The binder covered a patch of the HicA protein where the N-terminus, parts of several helices and the C-terminal tail came together, presenting a mix of hydrophobic side chains, charged groups and exposed backbone.

Target sequence: MNHSHRKVLHSLFAHPIPTNLHLHEVESVLRELGAEIGHSGHGRFTATLAGHHVSLHGGDHGLTRDEVAQVRKALEAAGIAPADFPA

Starting minibinder, 70 residues: MNVNAFIRENPRLIRLYRREVRRDARRRGGSSKVTLESMRAGKRLFRRYGVDLTLDDVQEIAEIILRQLQ

All structures and binding outcomes described here were computational estimates, and none was measured. Each mutant was built from, and compared with, the best design up to that point, called the reference.

The first mutant was S32D+R40H+T54N. Binder Arg40, in helix 3, had hydrogen-bonded to the backbone of target Ala78 and Gly79. In the binder's loops, Thr54 had rested on target Pro86, while Ser32 had no stable partner. The result was a predicted loss. No reliable binding mode emerged, leaving the cause unresolved.

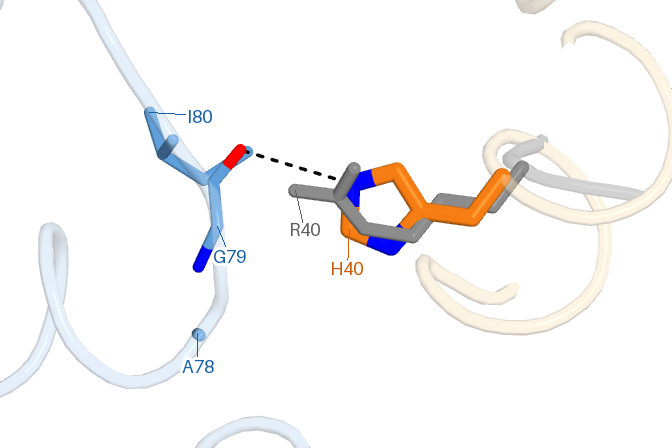
R40H is shown near target Ala78, Gly79 and Ile80, with the old side chain gray, the new one orange and target residues blue. Dashes in these pictures mark polar contacts in a single prediction; the text counts only contacts that most of the models share.

R40H alone replaced the same backbone-bonding arginine. It underperformed in silico, again without a dependable placement. The shorter histidine may have reached the target backbone less readily in this background.

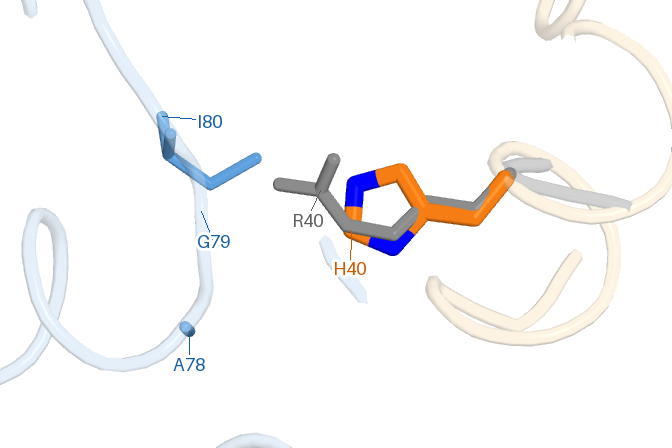
R40H is shown beside target Ala78, Gly79 and Ile80.

R12E+R40H+D56G combined that change with two others. Binder Arg12, in helix 2, had no lasting contact. Asp56, in binder helix 4, had formed a salt bridge with target Arg6, a backbone-to-backbone hydrogen bond with Asp84 and a contact with Phe85. This mutant was a better predicted binder and became the reference. Gly56 kept only the backbone bond, His40 bonded to the backbone of target Ala78, and Glu12 remained unengaged. Since R40H alone had been unfavorable, one or both companions presumably compensated, although the contacts did not show how.

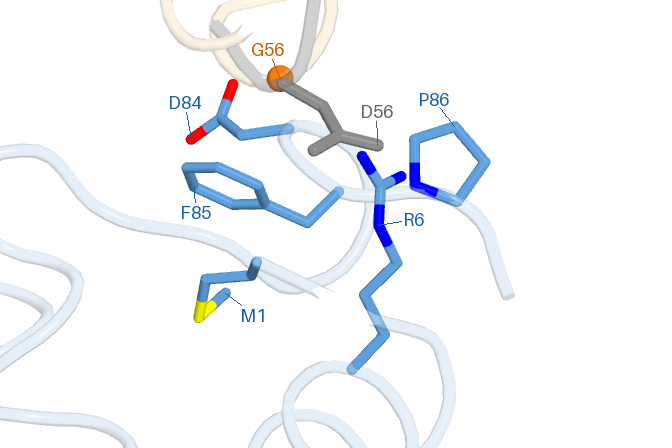
D56G is shown among target Arg6, Asp84 and Phe85.

In R28E+H40S+L55T, binder Arg28 had grazed target Glu36, His40 had bonded to target Ala78, and Leu55 in helix 4 had lain against target Asp84 and Phe85. The predicted loss was large, and the complex could not be modelled reliably. Shortening two interface side chains may have removed too much support.

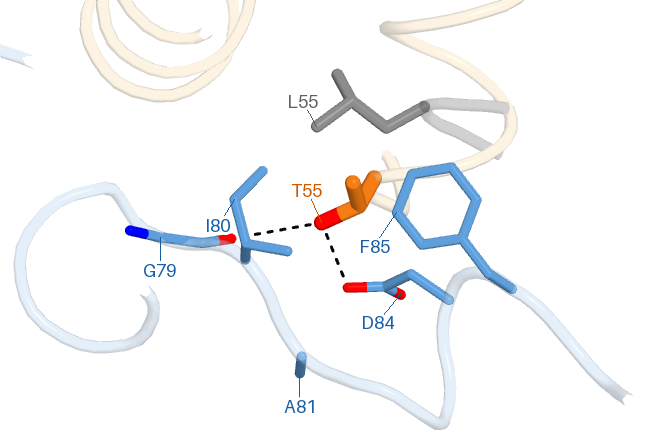
L55T is shown near target Ile80, Asp84 and Phe85.

Q59E altered a glutamine in binder helix 4 that had hydrogen-bonded to the backbone of target Met1 and Glu32. The change was computed to be unfavorable. Glu59 bonded to and leaned on Met1, but lost the bond to Glu32 and brought a negative charge near it, a plausible penalty. Binder Leu36 also lost contact with target Leu49.

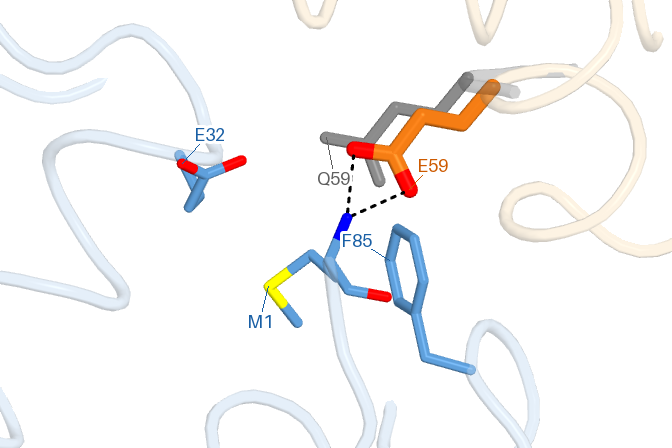
Q59E is shown with target Met1, Glu32 and Phe85.

M39F+L55P+E60R replaced binder Met39, which had touched target Leu33, along with Leu55, against target Asp84 and Phe85, and Glu60, salt-bridged to target Arg6. The combination was expected to hurt severely and gave no trustworthy complex. Proline lacks a backbone NH, phenylalanine adds rigid bulk, and arginine could repel Arg6, but these effects were not separated.

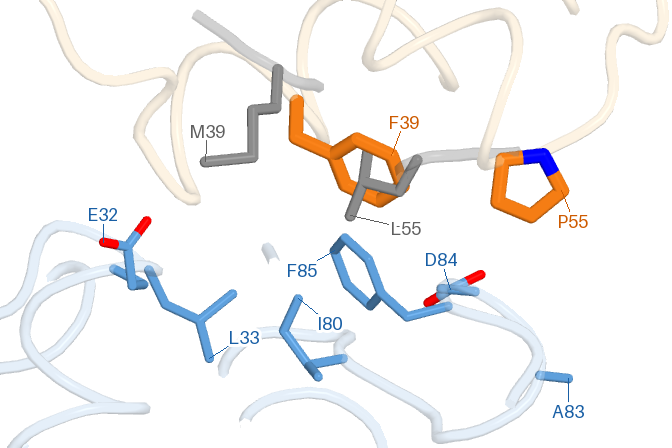
L55P and M39F are shown near target Leu33, Ile80, Asp84 and Phe85.

In L36W+M39I+Q59W, binder Leu36 in helix 3 had nestled against target Leu49, Ala78 and Ile80. Met39 had met target Leu33, and Gln59 had bonded to target Met1 and Glu32. The mutant was a much poorer predicted binder, with no convincing placement. Two bulky tryptophans may have overcrowded the interface.

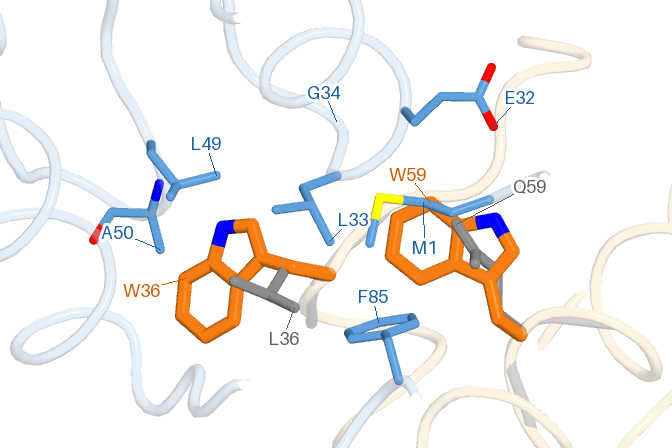
L36W and Q59W are overlaid on the reference pose near target Met1, Glu32, Leu33 and Leu49.

Q59K exchanged the same glutamine, with its bonds to the target backbone, for lysine. It underperformed in silico. Lys59 formed a salt bridge with target Glu32 and touched Phe85, but the backbone bonds disappeared. Complementary charge apparently did not make up for them.

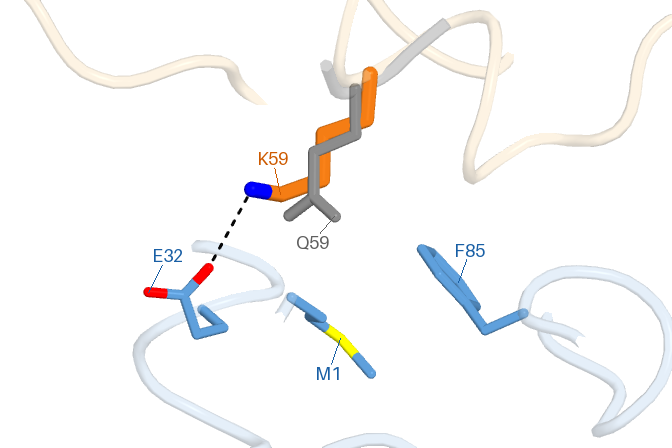
Q59K is shown with target Met1, Glu32 and Phe85.

T54N changed the binder loop residue resting on target Pro86. Predicted binding was essentially unchanged, and the reference was retained. Asn54 lay against target Asp84 instead, while binder Lys33 lost its salt bridge to target Glu32. The position seemed to accept either small polar residue.

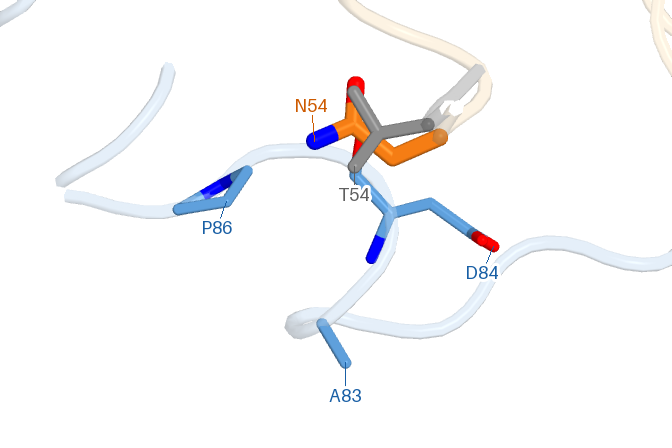
T54N is shown beside target Ala83, Asp84 and Pro86.

H40L replaced the histidine bonded to the backbone of target Ala78. It was computed to be strongly unfavorable, and the binder could not be placed with confidence. Leucine's side chain cannot form hydrogen bonds, which probably made it a poor partner for this exposed backbone.

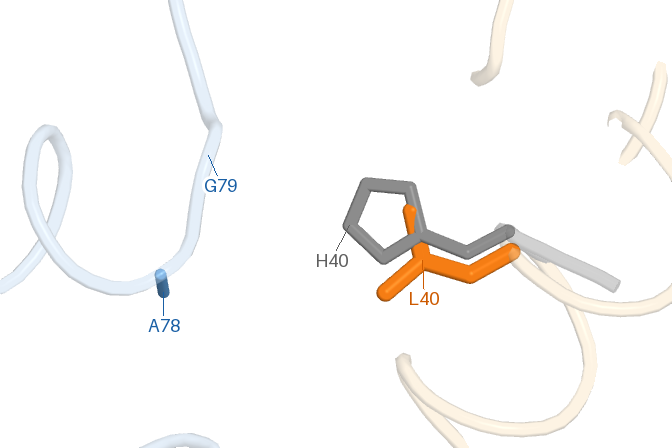
H40L is shown next to target Ala78 and Gly79.

D24Q+G56D+Q59K involved binder Asp24, which had no regular partner, Gly56, backbone-bonded to target Asp84, and Gln59, bonded to target Met1 and Glu32. The outcome was a predicted loss. Gln24 stayed unengaged, while Asp56 recovered its original contacts and added a bond to the Met1 backbone. Lys59 paired with Glu32, and binder Lys33 lost that pairing. Q59K, already unfavorable alone, may have contributed.

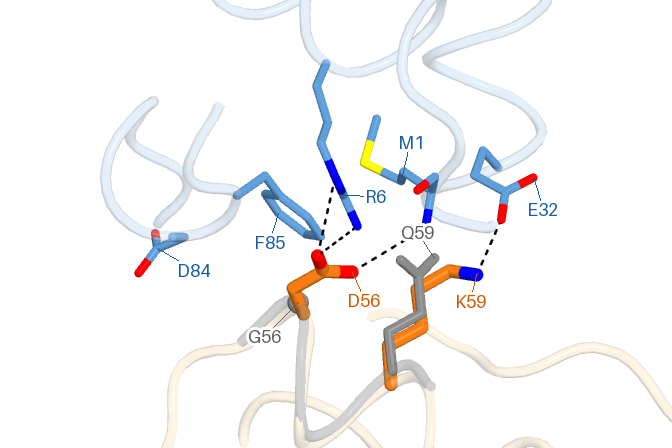
G56D and Q59K are shown among target Met1, Arg6, Glu32, Asp84 and Phe85.

H40S put a small polar residue in place of the histidine that reached target Ala78. It was expected to hurt. Ser40 made no persistent contact, suggesting that polarity was insufficient without the length to span the gap.

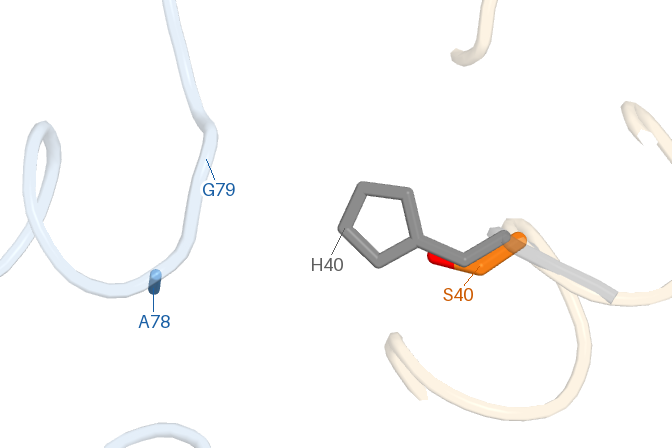
H40S is shown next to target Ala78 and Gly79.

In R28N+G56I+E63M, binder Arg28 had brushed target Glu36, Gly56 had bonded to target Asp84, and Glu63 had sat near the like charge of target Glu32. The mutant underperformed by a wide margin in silico and yielded no reliable structure of the complex. The β-branched isoleucine may have suited helix 4 poorly, although it was not tested alone.

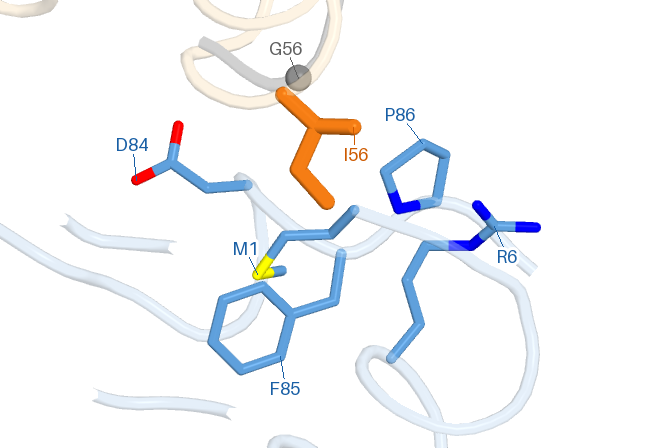
G56I is shown among target Arg6, Asp84, Phe85 and Pro86.

G56E added an acidic side chain where glycine had made only its backbone bond to target Asp84. A large predicted loss followed, despite the nearby target Arg6, and the binding mode became uncertain. Aspartate had been accommodated here, so glutamate's extra length may have misplaced the charge.

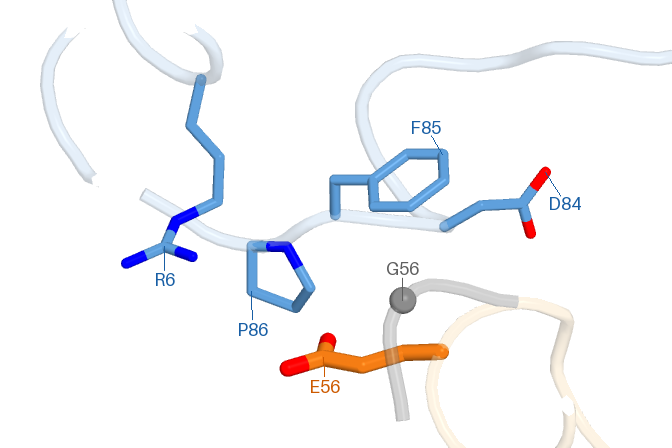
G56E is shown near target Arg6, Asp84, Phe85 and Pro86.

G56L gave the same backbone-bonded position a hydrophobic side chain. It outperformed the reference in silico and was carried forward. Leu56 kept the bond to target Asp84 and settled against Arg6, Phe85 and Pro86, while binder Leu55 gained its own backbone bond to Asp84. Leucine probably covered this largely nonpolar surface without adding charge or the β-branching that helices disfavor.

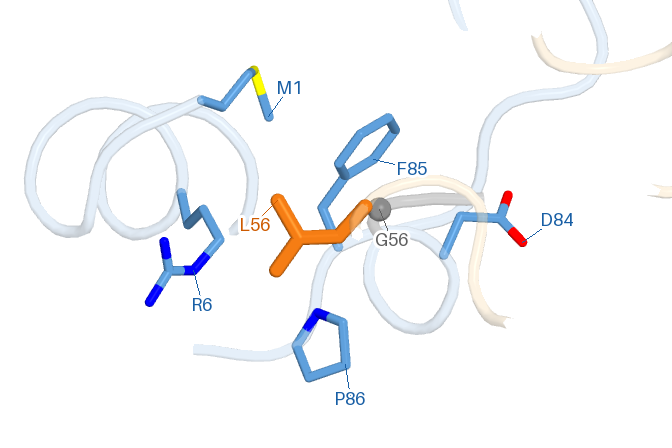
G56L is shown among target Arg6, Asp84, Phe85 and Pro86.

L13Q+V51S+Q59E changed binder Leu13 in helix 2 and Val51 in a loop, neither consistently touching the target, plus Gln59, bonded to target Met1 and Glu32. It produced a predicted gain and became the reference. Gln13 and Ser51 remained unengaged, and Glu59 again held Met1 while lying near Glu32. Binder Met39 moved from target Leu33 to Phe85, binder Lys43 formed a salt bridge with target Asp84, and binder Thr54 also touched Asp84. Binder Leu36 lost target Leu49 and Ala78. The interface appeared to shift toward the target's tail. Because Q59E alone had been unfavorable, the gain may have depended on its companions or on Leu56.

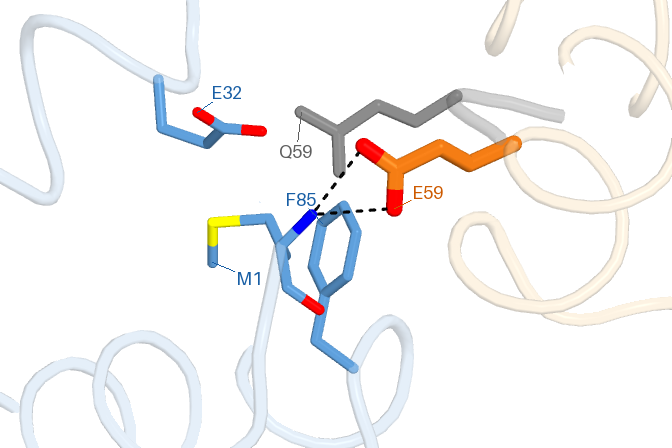
Q59E is shown with target Met1, Glu32 and Phe85.

This last mutant, R12E+L13Q+R40H+V51S+D56L+Q59E relative to the start, was the best overall. It was a far better predicted binder than the starting design, and its interface was modelled with confidence.

Final sequence: MNVNAFIRENPEQIRLYRREVRRDARRRGGSSKVTLESMHAGKRLFRRYGSDLTLLDVEEIAEIILRQLQ

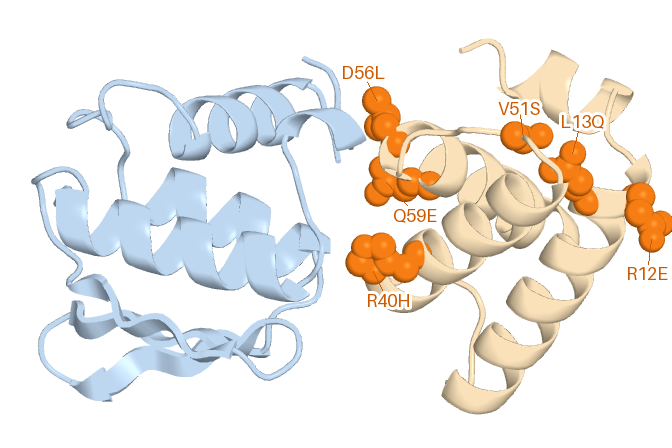
The whole final complex is shown with the target pale blue, the binder pale orange and side chains differing from the start as orange spheres.

Overall, the predictions favored a binder that held the target's Asp84, Phe85 and Pro86 through leucines at binder positions 55 and 56, combining nonpolar contact with backbone hydrogen bonds. Around them, binder Leu36 and Met39 covered target Ile80 and Phe85, and binder Lys33 and Lys43 paired with target Glu32 and Asp84, though none of these four was changed alone. Binder position 40 favored a hydrogen-bond donor long enough to reach the backbone of target Ala78 or Gly79. Position 59 favored a side chain bonding to the target's Met1 backbone, either glutamine or, in the final background, glutamate. The predictions argued against leucine or serine at 40, glutamate at 56 and lysine at 59. Threonine or proline at 55, isoleucine at 56 and tryptophan at 36 or 59 also appeared best avoided, though that evidence came only from combined changes.